# Shaping a nanobody against 7,8-dihydroneopterin aldolase

A leucine on a helix, close to a pair of glutamates, offers a hydrophobic foothold on 7,8-dihydroneopterin aldolase from Reichenbachiella. The starting nanobody gathers side chains from its CDR1 and CDR3 loops around it. All structures and binding outcomes described here come from computation, and none has been measured.

Target sequence: MTTIRLEGLDFFAHHGYYEEERKVGNKYTVDVEVLVNRTSYTDDDLDQTINYEEIYLTVSTIMSVSTKLLETLASSMCRELLKQFASVDQVTATVSKHNPPIKGVCNRASVTISQSR

Starting nanobody: EVQLVESGGGVVQPGGSLRLSCAASGFMSRLNVTYWYRQAAGIERELIASIYSTGSTNYVDSVKGRFTISRDNSENTMYLQMNSLRAEDTGLYYCAAARLDSSRRINRYWGQGTLVTVSS

This is the structural model for those sequences.
Amino acid sequence: MTTIRLEGLDFFAHHGYYEEERKVGNKYTVDVEVLVNRTSYTDDDLDQTINYEEIYLTVSTIMSVSTKLLETLASSMCRELLKQFASVDQVTATVSKHNPPIKGVCNRASVTISQSR
Amino acid sequence: EVQLVESGGGVVQPGGSLRLSCAASGFMSRLNVTYWYRQAAGIERELIASIYSTGSTNYVDSVKGRFTISRDNSENTMYLQMNSLRAEDTGLYYCAAARLDSSRRINRYWGQGTLVTVSS
Repeated sequence: MTTIRLEGLDFFAHHGYYEEERKVGNKYTVDVEVLVNRTSYTDDDLDQTINYEEIYLTVSTIMSVSTKLLETLASSMCRELLKQFASVDQVTATVSKHNPPIKGVCNRASVTISQSR
Repeated sequence: EVQLVESGGGVVQPGGSLRLSCAASGFMSRLNVTYWYRQAAGIERELIASIYSTGSTNYVDSVKGRFTISRDNSENTMYLQMNSLRAEDTGLYYCAAARLDSSRRINRYWGQGTLVTVSS
């Protein structure tokens, strides 16, 4: 089993439950972890590993569609990455909204979802 | 290099339907994801639908249930079927695509746009 992570993927995006929140936009950070069913790497070959750019493309495409819930974003990332990569057994996605609109001071609100094959 | 050419825009009455086409100069199957964007006058382009090479689709709420994105790889064409059109659907519609090149970098491609006008 191999763990591959993309951490600190930053986006400015128009998500949120309230319409005014979606109009203004906000800063988001995405962290993604994939668990790959592969125990050995005998060749130094890109075809033996998951392409980081492909993971990023999927995450960025999902983050481009204005969505109400962070849970929906994270769940969609897990579902699509499992579909794209047969060798991936589990995906964990964390979506963090910076400075969420709540009473009080809060640096970020985060949702983490894990899905397995 | 991939070139994208939209067609099928026009004038339609509210409640009507249009089907937009986006022809790709290369193989559609090599595009990791393809998109439809909409741009109303004075507003930024809005991503409204996407379809991955896996067949998965995603839509903004304002078009769910009314618009359907699809691909035909044998014709190297992507479609947007638009039903139950409303005045707020008026705008320029762009197809776009993203592809990983041989250096494993993302390349993005845009069409020129096709105008859809929904008016009484």

Residues are numbered sequentially along each chain, without an antibody numbering scheme. On one side of target Leu57, CDR2 reaches target Thr61, Glu80 and Lys83; on the other, CDR3 extends toward target Leu46 and Asn51. Each variant is compared with the reference, the best design up to that point.

## Isoleucine in place of Leu100

Isoleucine in place of Leu100 in CDR3 is predicted to strengthen binding. Both isomers lie against target Glu53 and Glu54, but isoleucine also reaches Leu57, and binder Arg104 gains a hydrogen bond to the backbone of target Thr49. Branching nearer the backbone may fit this surface better. The variant becomes the reference.

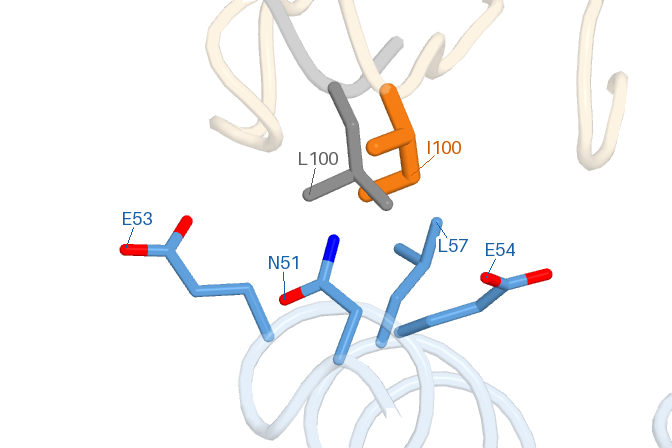
Isoleucine (orange) in place of Leu100 (gray), with target Asn51, Glu53, Glu54 and Leu57 in blue. The close-ups each come from a single predicted structure, whose polar contacts are dashed; a bond that most other predictions lack is treated as absent in the text.

## Lysine in place of Asn32

With lysine in place of Asn32 in CDR1, the design ranks lower. Lysine keeps the contact with target Leu57 and adds packing and a salt bridge with target Glu54. These gains do not explain the result, although desolvating and immobilizing a lysine may cost more than the pairing returns.

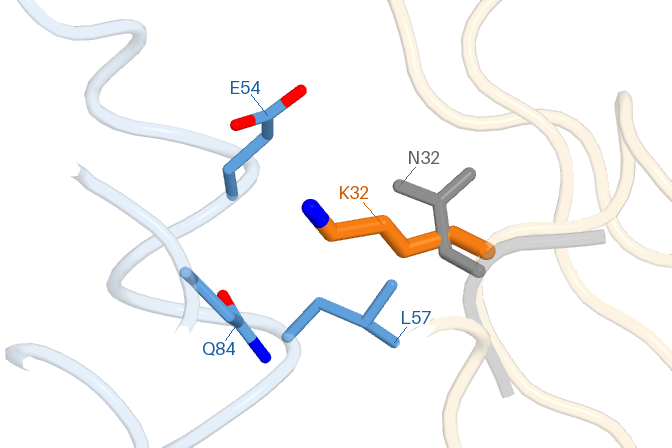
Lysine in place of Asn32, beside target Glu54, Leu57 and Gln84.

## Threonine in place of Ser56

Threonine in place of Ser56 in CDR2 is computed to be highly unfavorable. Either residue hydrogen-bonds to target Glu80 and Lys83, so the contacts leave the loss unexplained. The extra methyl group may strain a tight polar arrangement.

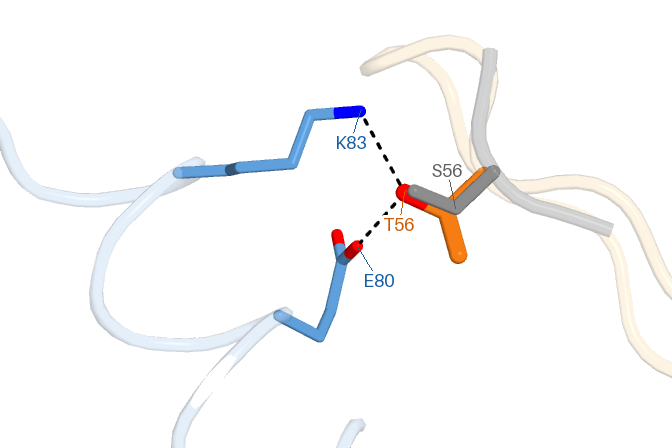
Threonine in place of Ser56, with target Glu80 and Lys83.

## Arginine in place of Ile106

Arginine in place of Ile106 in CDR3 is predicted to be severely damaging. Isoleucine rests on target Glu53 and Leu57, whereas the variant cannot be placed reliably on the target. A long, charged side chain probably suits this partly hydrophobic spot poorly.

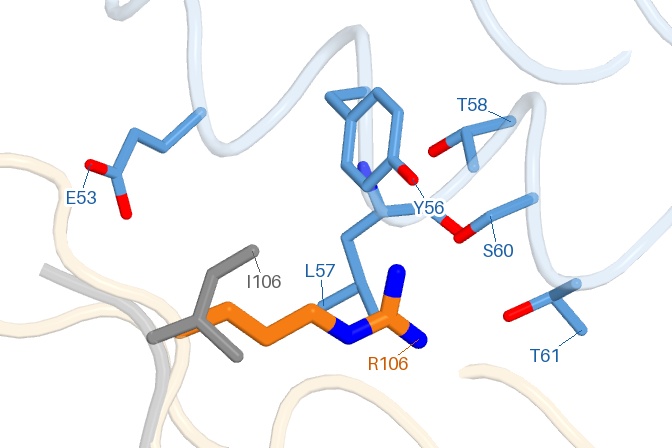
Arginine in place of Ile106, overlaid on the reference pose near target Glu53, Tyr56 and Leu57.

## Tryptophan in place of Val33

The variant with tryptophan in place of Val33 in CDR1 ranks far lower. Valine sits against target Leu57, and with tryptophan no dependable binding geometry emerges. The indole ring is plausibly too large for the space.

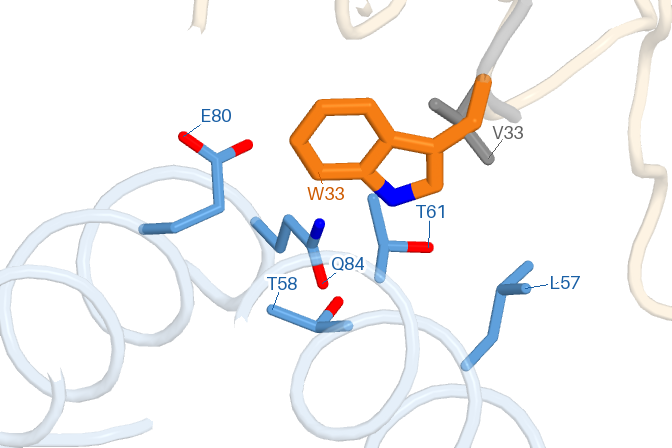
Tryptophan in place of Val33, superimposed on the reference pose near target Leu57, Thr58 and Thr61.

## Phenylalanine in place of Tyr52

Phenylalanine in place of Tyr52 in CDR2 is expected to enhance affinity. The ring retains its contacts with target Thr58, Thr61 and Glu80 and now meets Ile62, although binder Arg104 loses a backbone hydrogen bond to target Asn51. Removing the hydroxyl may let the ring settle closer to nonpolar surface. This mutation joins Ile100 in the reference.

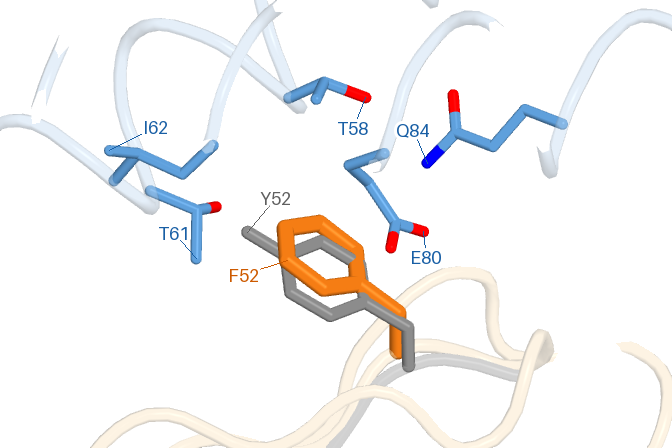
Phenylalanine in place of Tyr52, among target Thr58, Thr61, Ile62 and Glu80.

## Phenylalanine in place of Tyr35

In CDR1, phenylalanine in place of Tyr35 leaves the ranking essentially unchanged. The ring still touches target Thr61 but cannot hydrogen-bond to it. New hydrogen bonds may compensate, one between binder Asn32 and target Glu54 and a backbone one between binder Arg104 and target Asn51. The reference keeps tyrosine.

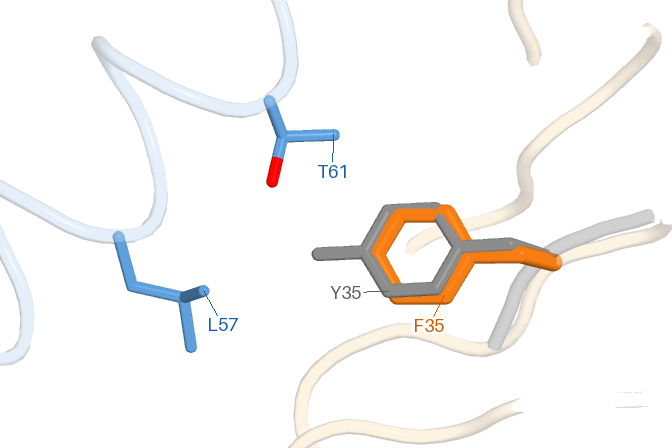
Phenylalanine in place of Tyr35, next to target Leu57 and Thr61.

## Glutamate in place of Arg108

Glutamate in place of Arg108 in CDR3 is predicted to be tolerated, without benefit. Arginine only grazes target Leu57 and Ser60, and glutamate makes no lasting contact. The position appears too peripheral for charge reversal to matter, and the mutation is not retained.

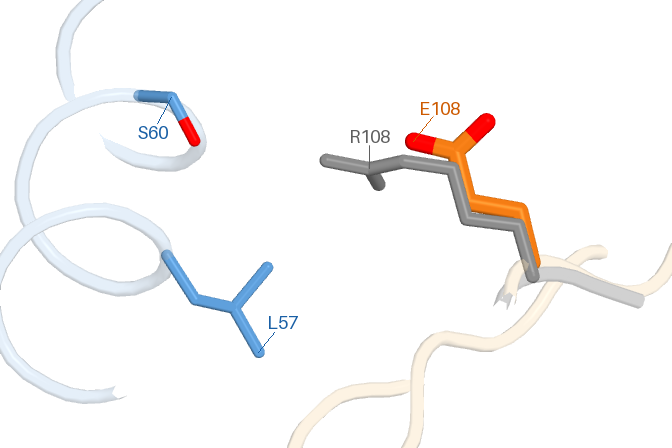
Glutamate in place of Arg108, with target Leu57 and Ser60.

## Methionine in place of Val33

Methionine in place of Val33 is expected to reduce affinity sharply. It keeps the contact with target Leu57 and extends to Thr61. Meanwhile, binder Arg104 trades packing against target Asn51 for Glu53, and binder Ile106 picks up target Tyr56. Together with the tryptophan result, this suggests that extra bulk here disturbs the surrounding fit, even when it adds contacts.

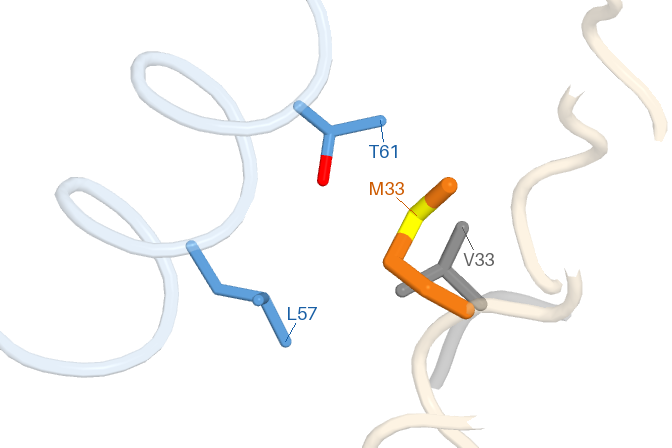
Methionine in place of Val33, beside target Leu57 and Thr61.

## Proline in place of Ile100

Proline in place of Ile100 is predicted to weaken binding. Contacts with target Glu53, Glu54 and Leu57 persist, but others disappear: binder Leu47 leaves target Val65, binder Asp61 loses its salt bridge to target Lys68, and binder Arg104 no longer lies against target Asn51. Proline's constrained backbone may alter how the whole nanobody sits.

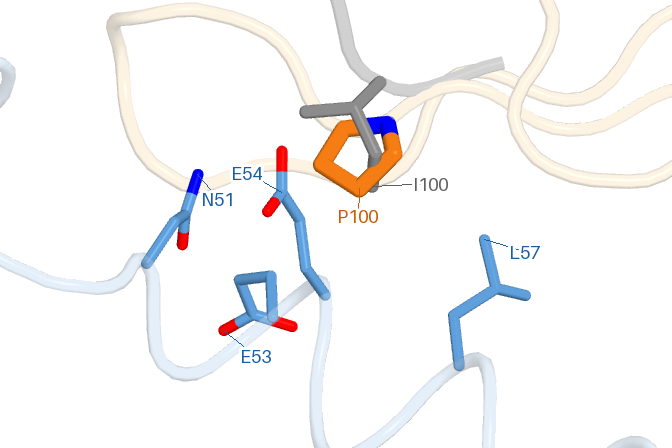
Proline in place of Ile100, with target Glu53, Glu54 and Leu57.

## Asparagine in place of Arg104

With asparagine in place of Arg104 in CDR3, the variant ranks about level with the reference. Arginine touches target Leu46 and Asn51 and hydrogen-bonds to the Leu46 backbone. Asparagine touches Leu46 and Glu53 and hydrogen-bonds to Asn51. The exchange seems even, and arginine stays.

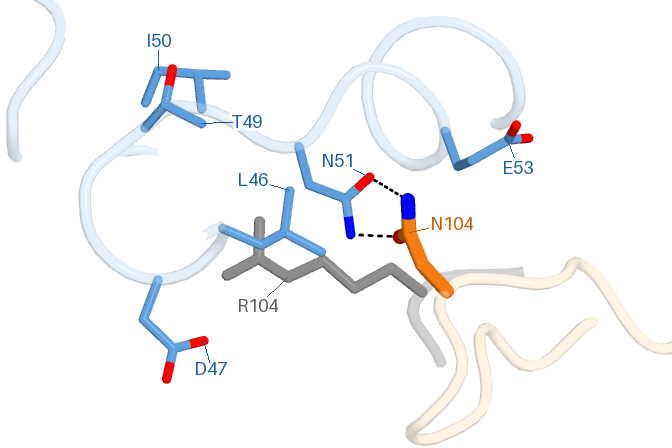
Asparagine in place of Arg104, near target Leu46, Asn51 and Glu53.

## Glutamate in place of Thr54

Glutamate in place of Thr54 in CDR2 is computed to be strongly unfavorable. Threonine hydrogen-bonds to target Glu80 and nestles against Glu80, Lys83 and Gln84. The new side chain has no stable partner, and the nanobody adopts another pose. Replacing a hydrogen-bond donor with a negative charge beside Glu80 is a likely cause.

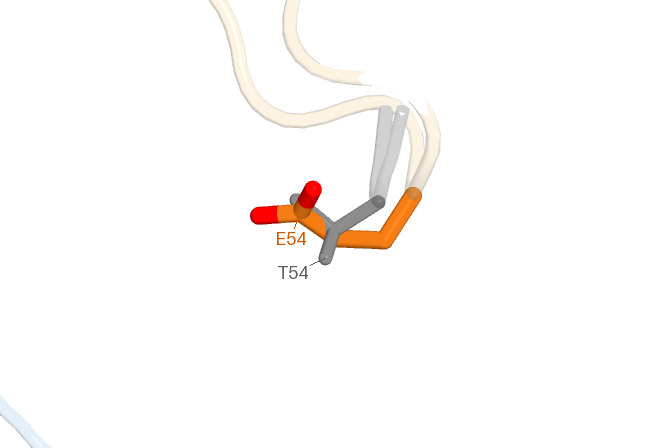
Glutamate in place of Thr54, with the reference binder overlaid on the new pose and no target residue near enough to draw.

## Methionine in place of Asn32

Methionine in place of Asn32 is computed to be neutral. It preserves the contact with target Leu57 and adds one with target Glu54, while binder Ile100 loses touch with Leu57, so gain and loss may cancel. Length alone is therefore unlikely to explain the lysine result. Asparagine remains in the reference.

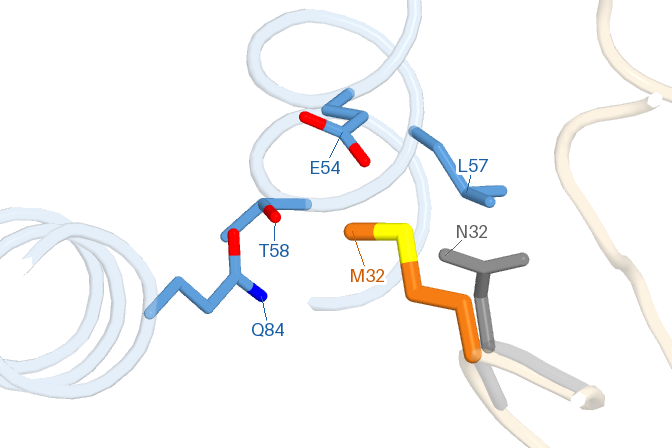
Methionine in place of Asn32, beside target Glu54, Leu57 and Thr58.

## Lysine in place of Arg104

Predicted binding hardly changes with lysine in place of Arg104. Lysine still touches target Leu46 but lacks arginine's hydrogen bond there, forming instead a salt bridge with Asp47 and a backbone hydrogen bond to Asn51. Binder Ile106 also gains a backbone hydrogen bond to target Glu53. Competition from water may limit the value of these polar contacts, and the reference stands.

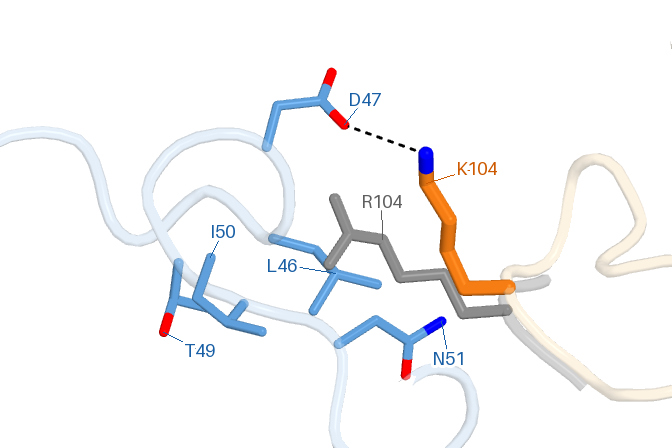
Lysine in place of Arg104, with target Leu46, Asp47 and Asn51.

## Phenylalanine in place of Ala98

Phenylalanine in place of Ala98 in CDR3 ranks lower. Like alanine, it contacts target Leu57, but binder Ile106 no longer does. The ring seems to crowd a neighbor away from the leucine.

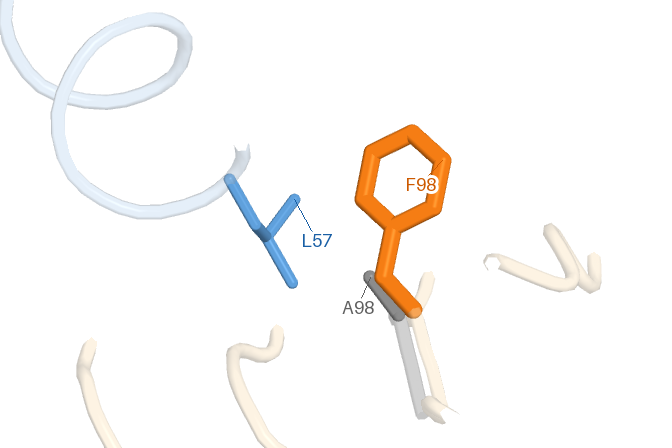
Phenylalanine in place of Ala98, next to target Leu57.

## Aspartate in place of Thr54

Aspartate in place of Thr54 is predicted to weaken binding greatly. Threonine's contacts with target Glu80, Lys83 and Gln84 vanish without lasting replacements, and the pose again changes. Since the shorter acid fares like the longer one, charge and the missing hydroxyl are likelier causes than length.

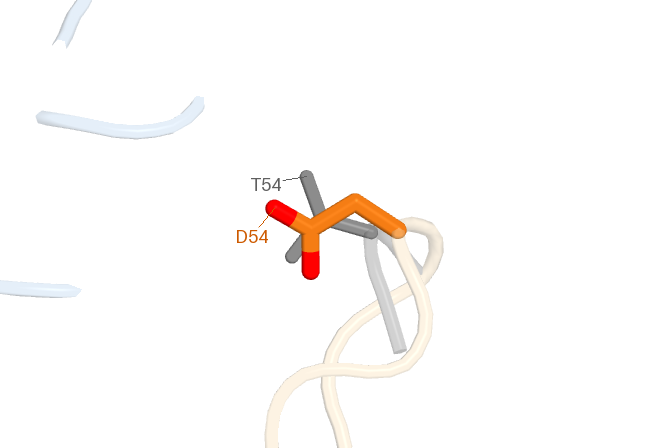
Aspartate in place of Thr54, with the reference binder superimposed on the new pose and no target residue close enough to show.

## Glycine in place of Arg104

Glycine in place of Arg104 is predicted to be tolerated, with little change in rank. The contacts with target Leu46 go, leaving just a backbone hydrogen bond to Asn51. Taken with asparagine and lysine, this implies that the side chain contributes little here. The mutation is not carried forward.

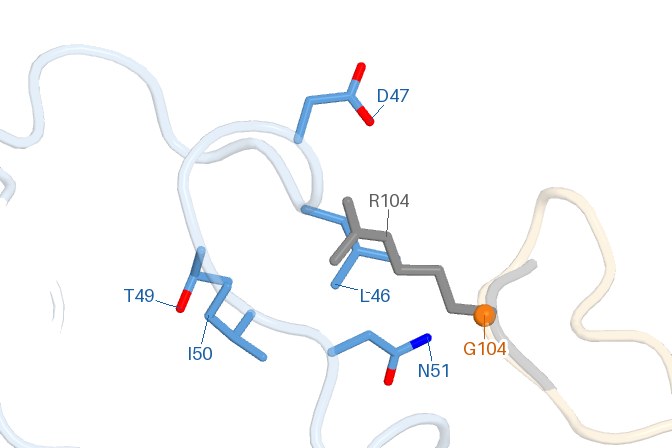
Glycine in place of Arg104, near target Leu46, Asp47 and Asn51.

## Valine in place of Ile106

Valine in place of Ile106 is expected to leave affinity much the same. Where isoleucine rests on target Glu53 and Leu57, valine merely brushes Glu53, and binder Ile100 loses its own contact with that glutamate. The arginine penalty thus probably reflects added charge or bulk more than lost packing. The reference is unchanged.

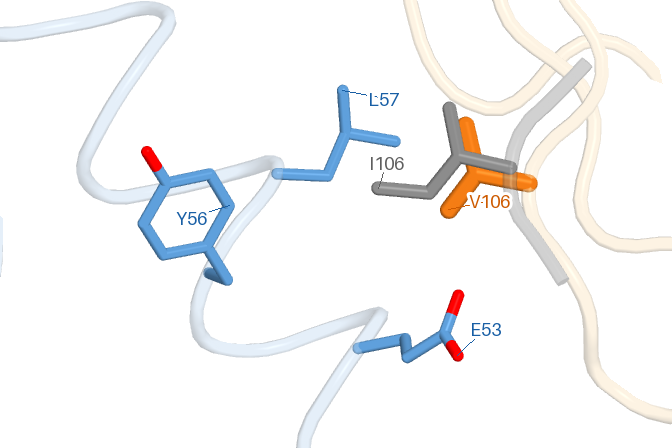
Valine in place of Ile106, with target Glu53, Tyr56 and Leu57.

## The resulting design and the needs of the site

The best design combines isoleucine in place of Leu100 with phenylalanine in place of Tyr52. It ranks far higher than the starting nanobody, and its interface is predicted with confidence.

Final nanobody: EVQLVESGGGVVQPGGSLRLSCAASGFMSRLNVTYWYRQAAGIERELIASIFSTGSTNYVDSVKGRFTISRDNSENTMYLQMNSLRAEDTGLYYCAAARIDSSRRINRYWGQGTLVTVSS

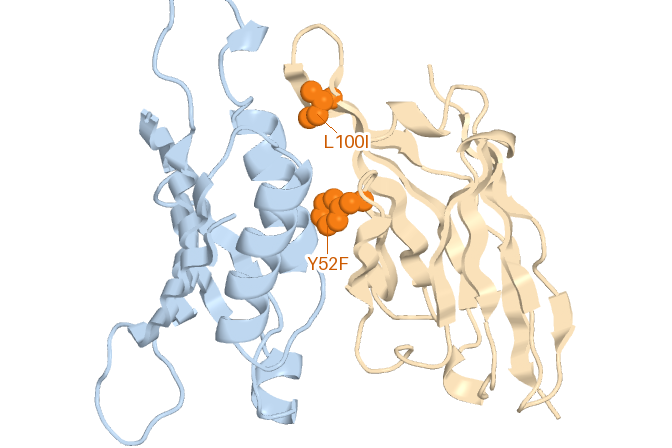
The final complex, with the target pale blue, the nanobody pale orange, and its Phe52 and Ile100 side chains as orange spheres.

The predictions favor compact nonpolar side chains around target Leu57: valine at binder position 33, alanine at 98, isoleucine at 100, and isoleucine or valine at 106. They prefer phenylalanine at binder position 52, against target Thr61 and Ile62, and the small hydroxyl-bearing Thr54 and Ser56 of the binder opposite target Glu80 and Lys83. Binder position 35 accepts either tyrosine or phenylalanine, while 104 and 108 appear permissive.

On the binder, the predictions argue against bulk at 33 or 98, acids at 54, threonine at 56, lysine at 32, proline at 100 and arginine at 106. Overall, they favor a close, uncrowded fit around the leucine and an undisturbed polar patch in CDR2 over larger side chains or additional salt bridges.